Biochemist: The target is a peptidylprolyl isomerase, and our nanobody covers a hydrophobic pocket rimmed by loops and basic side chains.

The target sequence is MSLQVEVTQQGNGGREAKAGDSVSVHYRGTLASNGEKFDASYDRGRPLSFKLGAGQVIQGWDQGIKGMVVGEKRKLTIPPSLGYGDQKVGPIPAGSTLIFETELMAIN

The starting nanobody is EVQLVESGGGLVQPGRSLTLSCAASGFTVSDYLMGWYRQAPGKQRELVAAIFGGSIDYADSVKGRFTISRDNAKNSIYLQMNSLRPEDTALYYCAAKDLLMPAFYWGQGTQVTVSS

Modelled complex:
């Protein structure tokens, strides 16, 4: 299964995020297998900031967030090969397909 | 700045107990995947215990003997090590990572030596 990207809310019409940009993203992550939430930036009250395309986040994020405009929301369905593979990571079992609801908050 | 400071290691006899502490600064421990790793001479670093939210994992070799805990008020994690064995001798590291980011932050380690 490959990365699935669904635009769930249109952005504000500004420029698109590209590799090398510093971006800030709100998200909610759930396991595709059972719908259980494993993480959410909203619980911390601030988005996650990172350099896009630099390997600072899982590969499915580097691929799936490219092209977002500020205010855009996307649902990313990330296969294990673009997530954590066969590695168990905290609450994420080995071989997990991950579902992220993402919102691009800023391009810095 | 992210910092992790371990303490509580020492020399103990087999069958005894130790409590390791890790004080964190620069981030909130409840937001991160926190863990204890250990490395014996000539061996690879291995996971001992990890905690994220309500999820706790232990290495099979320590289940029933070691307990990880988190104190959010002190921004710290602990490892209670009971029924220590010579095989538990290692440098014990506190580790932290954001779940989505591949890199870990590491402390400098605290030595635990279990010997007669």

Structural biologist: Every structure and binding outcome here is a computer prediction, not a measurement. Numbering runs sequentially along each chain, without an antibody scheme.

Biochemist: Each step is compared with the parent, the best design so far. Binder D57, in CDR2, forms a salt bridge with target K88. Which way does binding move with D to W at position 57?

Structural biologist: Predicted binding deteriorates sharply. No reliable placement emerges, but losing the charge that pairs with the lysine is a likely cause.

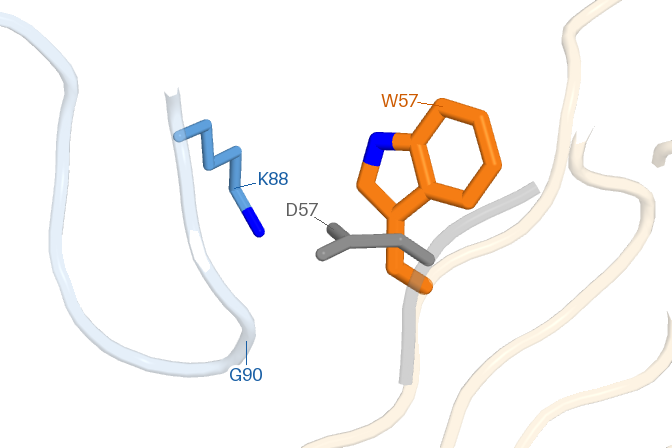
D to W at position 57 near target K88 and G90, with the old side chain gray, the new one orange and target residues blue. Here and below, any dashes link polar atoms that lie close in one sampled model; the text counts only contacts that most of the models share.

Biochemist: Binder L33, in CDR1, rests against target G90. Does L to H at position 33 help or hurt?

Structural biologist: It is predicted to hurt. The binding geometry is uncertain, though a polar ring may suit this loop less than leucine does.

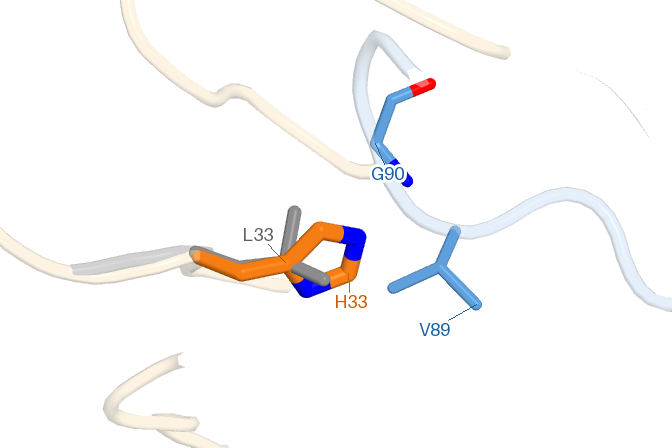
L to H at position 33, overlaid on the parent's pose near target V89 and G90.

Biochemist: Binder M101, in CDR3, leans on target L48. Is M to G at position 101 harmful or helpful?

Structural biologist: Very harmful in the model, with no dependable pose. Glycine removes the hydrophobic side chain and probably loosens the loop too.

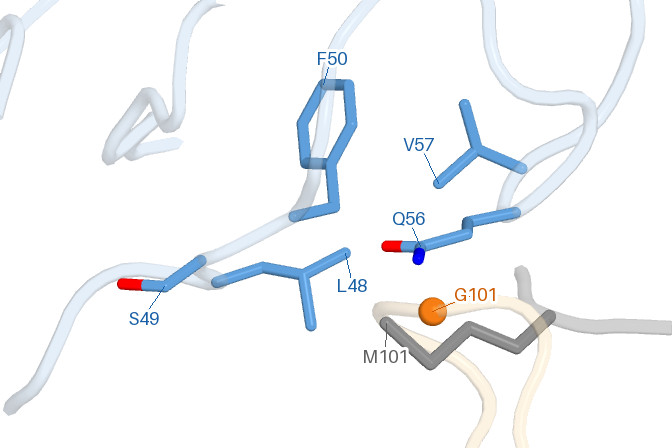
M to G at position 101, overlaid on the parent's pose near target L48, F50 and V57.

Biochemist: Binder S55, in CDR2, touches target P91. What is your verdict on S to I at position 55?

Structural biologist: Unfavourable; computed binding goes down. The contacts are unresolved, but a side chain that branches next to the backbone may fit poorly here.

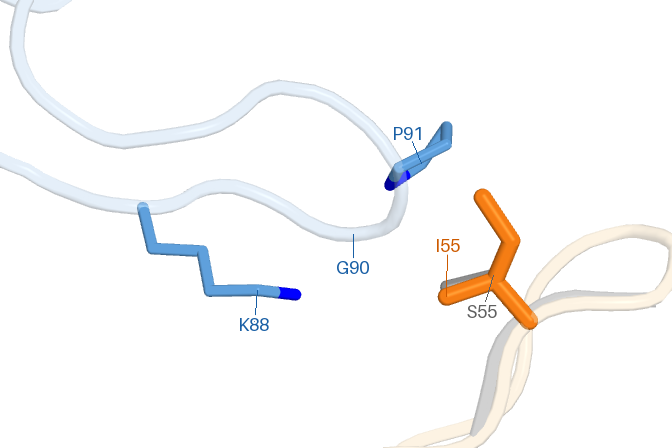
S to I at position 55, overlaid on the parent's pose near target G90 and P91.

Biochemist: Binder D98, in CDR3, only grazes target L48. How does binding respond to D to E at position 98?

Structural biologist: Predicted binding improves greatly, and this becomes the parent. E98 forms a salt bridge with target R46 and lies against L48, while binder L33 loses its contact with target G90. The extra methylene probably gives the same charge the reach it needs.

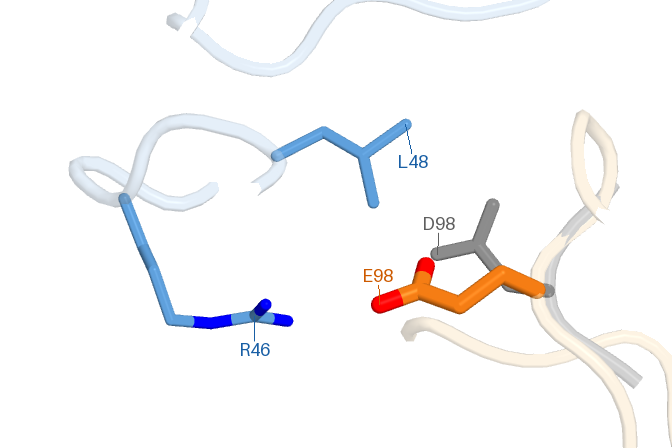
D to E at position 98, with target R46 and L48.

Biochemist: Binder L100 sits among target Y27, L48, W61 and F100, and its backbone hydrogen-bonds to Y84 and the I58 backbone. Does L to R at position 100 help or hurt?

Structural biologist: It hurts badly in the prediction, leaving no trustworthy pose. Burying a charge in this largely aromatic pocket is presumably costly.

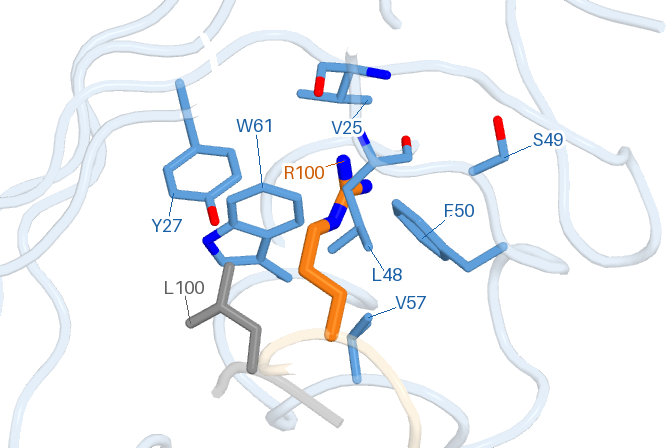
L to R at position 100, overlaid on the parent's pose near target Y27, L48 and W61.

Biochemist: Binder L33 now contacts target V89. Is L to I at position 33 harmful or helpful?

Structural biologist: Harmful, as modelled. I33 merely brushes target V89 and G90, and the bridge from binder E98 to target R46 disappears. The residues are isomers, so shape seems to matter beyond hydrophobicity.

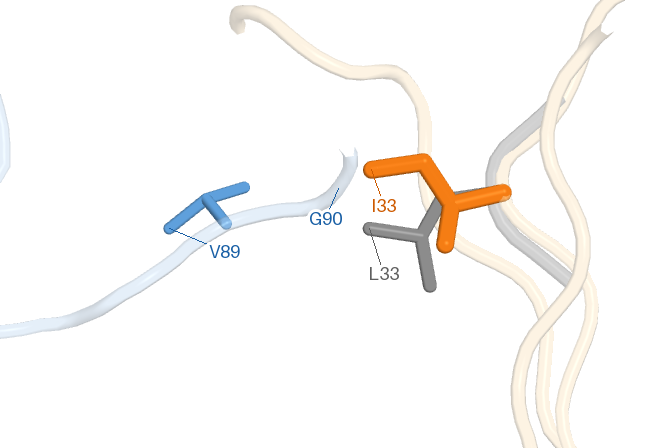
L to I at position 33, with target V89 and G90.

Biochemist: And your verdict on L to N at position 33, replacing that same leucine against target V89?

Structural biologist: Strongly unfavourable; expected binding falls steeply. The placement is unreliable, but a polar amide is probably a poor partner for valine.

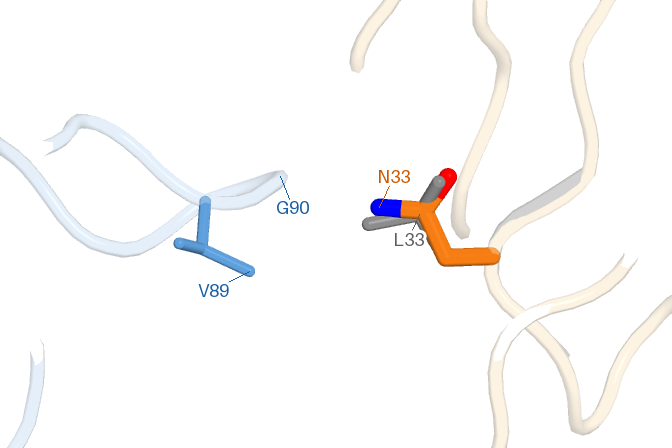
L to N at position 33, overlaid on the parent's pose near target V89 and G90.

Biochemist: Binder D31, in CDR1, touches target R44 and forms a salt bridge with R46. Which way does D to W at position 31 move binding?

Structural biologist: Predicted binding improves, giving a new parent. W31 gives up the bridge but lies against both arginines. Its broad ring plausibly compensates through packing and cation–π attraction.

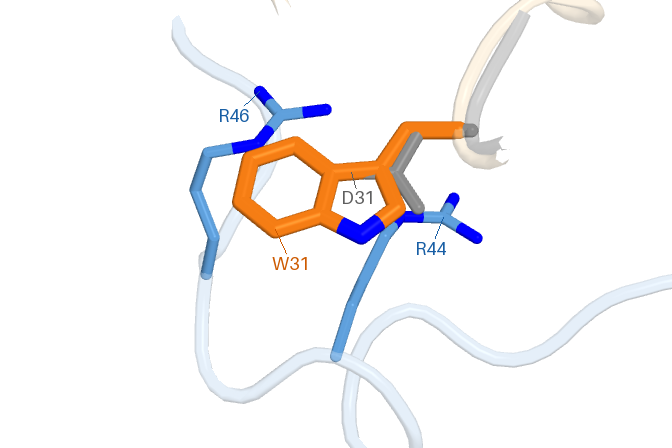
D to W at position 31, with target R44 and R46.

Biochemist: Binder D57 still pairs with target K88. Does D to F at position 57 help or hurt?

Structural biologist: It is predicted to hurt a great deal. F57 rests against the lysine, but here an aromatic contact apparently cannot replace a salt bridge.

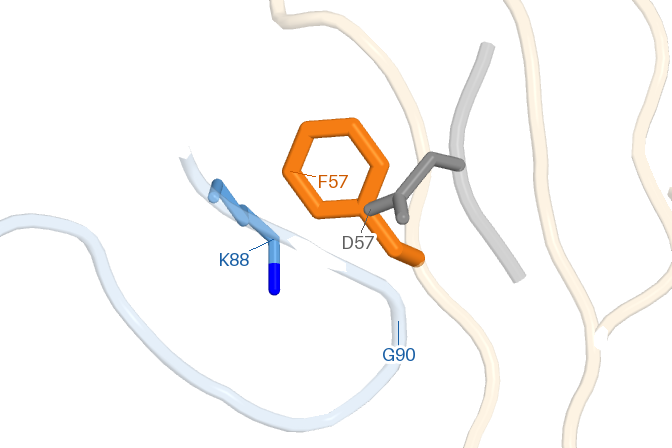
D to F at position 57, with target K88 and G90.

Biochemist: Binder P102, in CDR3, contacts target V57. Is P to A at position 102 harmful or helpful?

Structural biologist: Neither; it is roughly neutral in the model, so proline stays. A102 makes a backbone-to-backbone hydrogen bond with target Q56, and binder L100 gains packing against target I58. These may just offset the loss of proline's contact and rigidity.

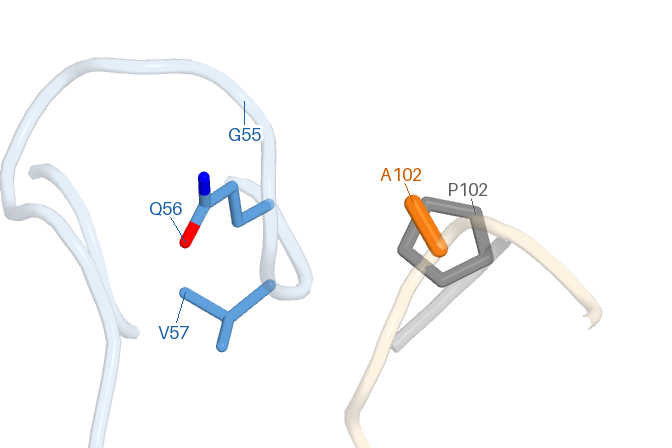
P to A at position 102, with target G55, Q56 and V57.

Biochemist: How do you judge D to R at position 57, again replacing the salt-bridge partner of target K88?

Structural biologist: Very unfavourable; computed binding drops sharply. R57 hydrogen-bonds to the lysine's backbone, but the ion pair is gone and the like charges probably repel.

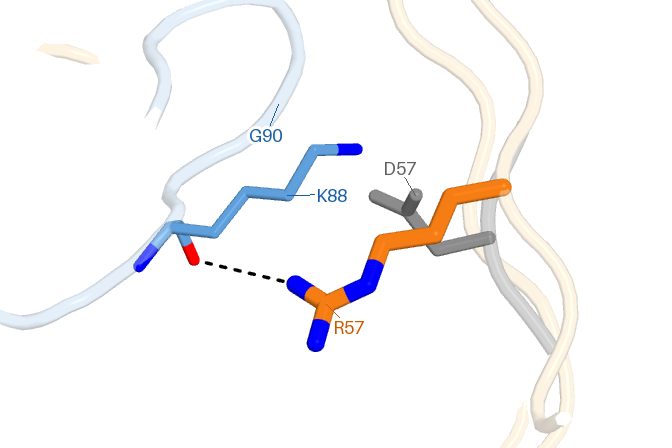
D to R at position 57, with target K88 and G90.

Biochemist: Binder L100 fills the pocket of target Y27, L48, W61 and F100. What happens to binding with L to T at position 100?

Structural biologist: It deteriorates severely in the prediction. T100 only skims target Y84, although the backbone of binder M101 gains a hydrogen bond to that tyrosine. Threonine seems too short and polar for the pocket.

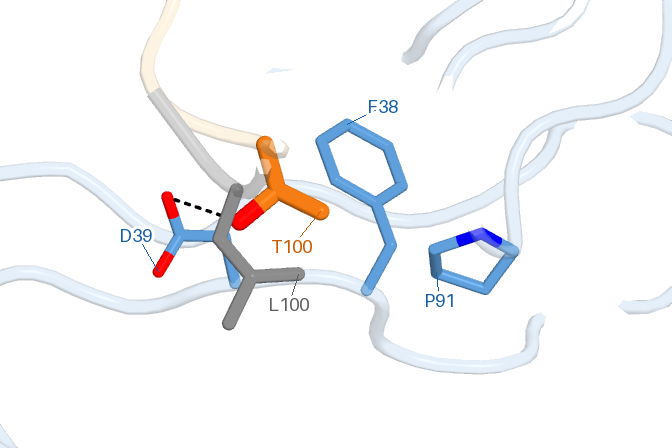
L to T at position 100, with the parent overlaid on the new pose near target F38, D39 and P91.

Biochemist: Binder W31 lies against target R44 and R46. Does W to Q at position 31 help or hurt?

Structural biologist: It hurts modelled binding greatly. Q31 keeps only the contact with target R44. With neither a broad ring nor a negative charge, it probably offers R46 little.

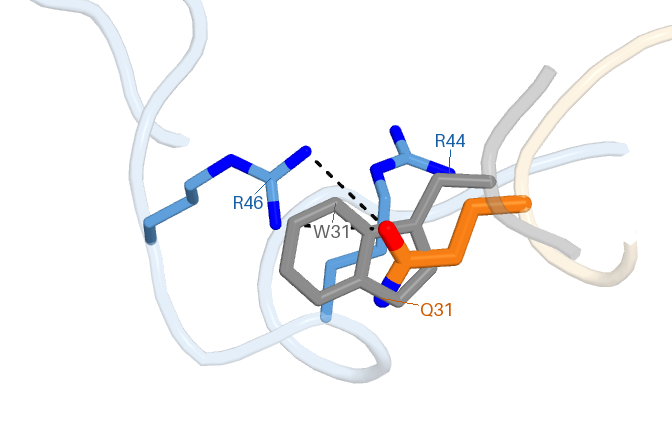
W to Q at position 31, with target R44 and R46.

Biochemist: In this parent, binder S55 touches target P91 and hydrogen-bonds to the G90 backbone. Is S to F at position 55 harmful or helpful?

Structural biologist: Helpful, by prediction, and the substitution is carried forward. F55 trades the hydrogen bond for packing against both residues. Binder L33 also regains target G90, and binder K97 hydrogen-bonds to target Y84. A flat ring may cover this glycine–proline stretch in a way isoleucine cannot.

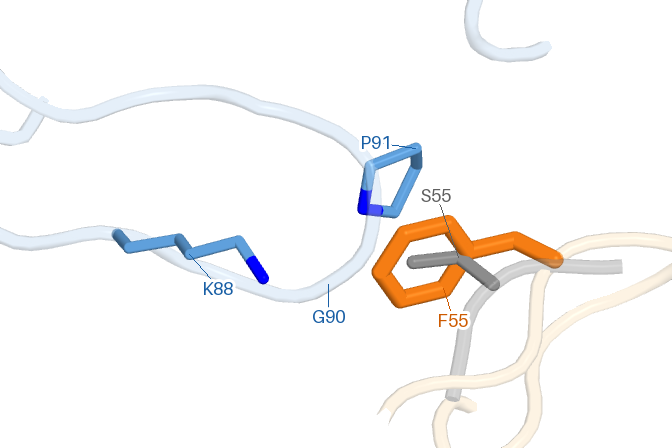
S to F at position 55, with target K88, G90 and P91.

Biochemist: Binder P102 still meets target V57. What verdict does P to V at position 102 get?

Structural biologist: Neutral; predicted binding is flat, and the parent stands. V102 contacts target Q56 and V57, with a backbone hydrogen bond to Q56, and binder L100 adds packing against target I58. However, binder L33 loses target V89 and G90, and binder K97 loses target Y84, so the changes may cancel.

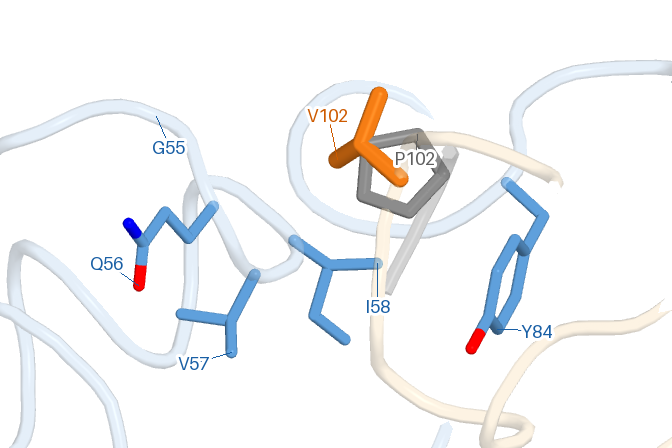
P to V at position 102, with target Q56, V57, I58 and Y84.

Biochemist: Binder F55 covers target G90 and P91. Which way, if any, does F to Y at position 55 shift binding?

Structural biologist: No clear change is predicted, so phenylalanine stays. Y55 keeps both contacts and adds hydrogen bonds to target K88 and the G90 backbone. The ring probably does the work, while the new bonds may just replace bonds to water.

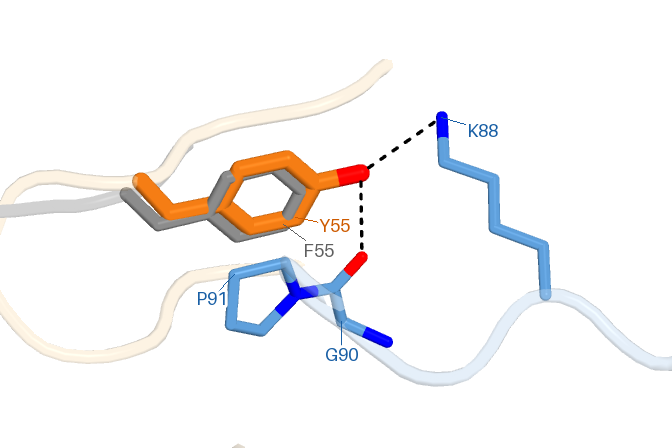
F to Y at position 55, with target K88, G90 and P91.

Biochemist: Which design ranks best overall?

Structural biologist: The one combining D to E at position 98, D to W at position 31 and S to F at position 55. Its predicted binding is far better than the starting design's, and its interface is modelled with confidence.

Its sequence is EVQLVESGGGLVQPGRSLTLSCAASGFTVSWYLMGWYRQAPGKQRELVAAIFGGFIDYADSVKGRFTISRDNAKNSIYLQMNSLRPEDTALYYCAAKELLMPAFYWGQGTQVTVSS

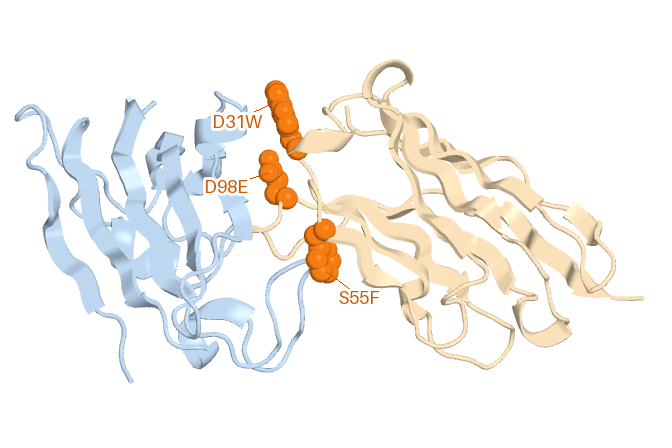
The final complex, with the target pale blue, the binder pale orange and side chains that differ from the start as orange spheres.

Biochemist: So what does this target want from a binder?

Structural biologist: The predictions favour a hydrophobic CDR3 at the centre, with binder L100 in the aromatic pocket and M101 against target L48, F50, Q56 and V57. Binder L99 and F52 also make contacts, though no substitution tests them.

Around the rim, they favour glutamate at binder position 98 to reach target R46, aspartate at 57 for target K88, and tryptophan at 31 across target R44 and R46. The target loop from V89 to P91 suits leucine at binder position 33 and phenylalanine or tyrosine at 55. Position 102 tolerates proline, alanine or valine.

They argue against arginine or threonine at binder position 100, glycine at 101, aromatic or positive residues at 57, glutamine at 31, polar residues at 33, and isoleucine at either 33 or 55.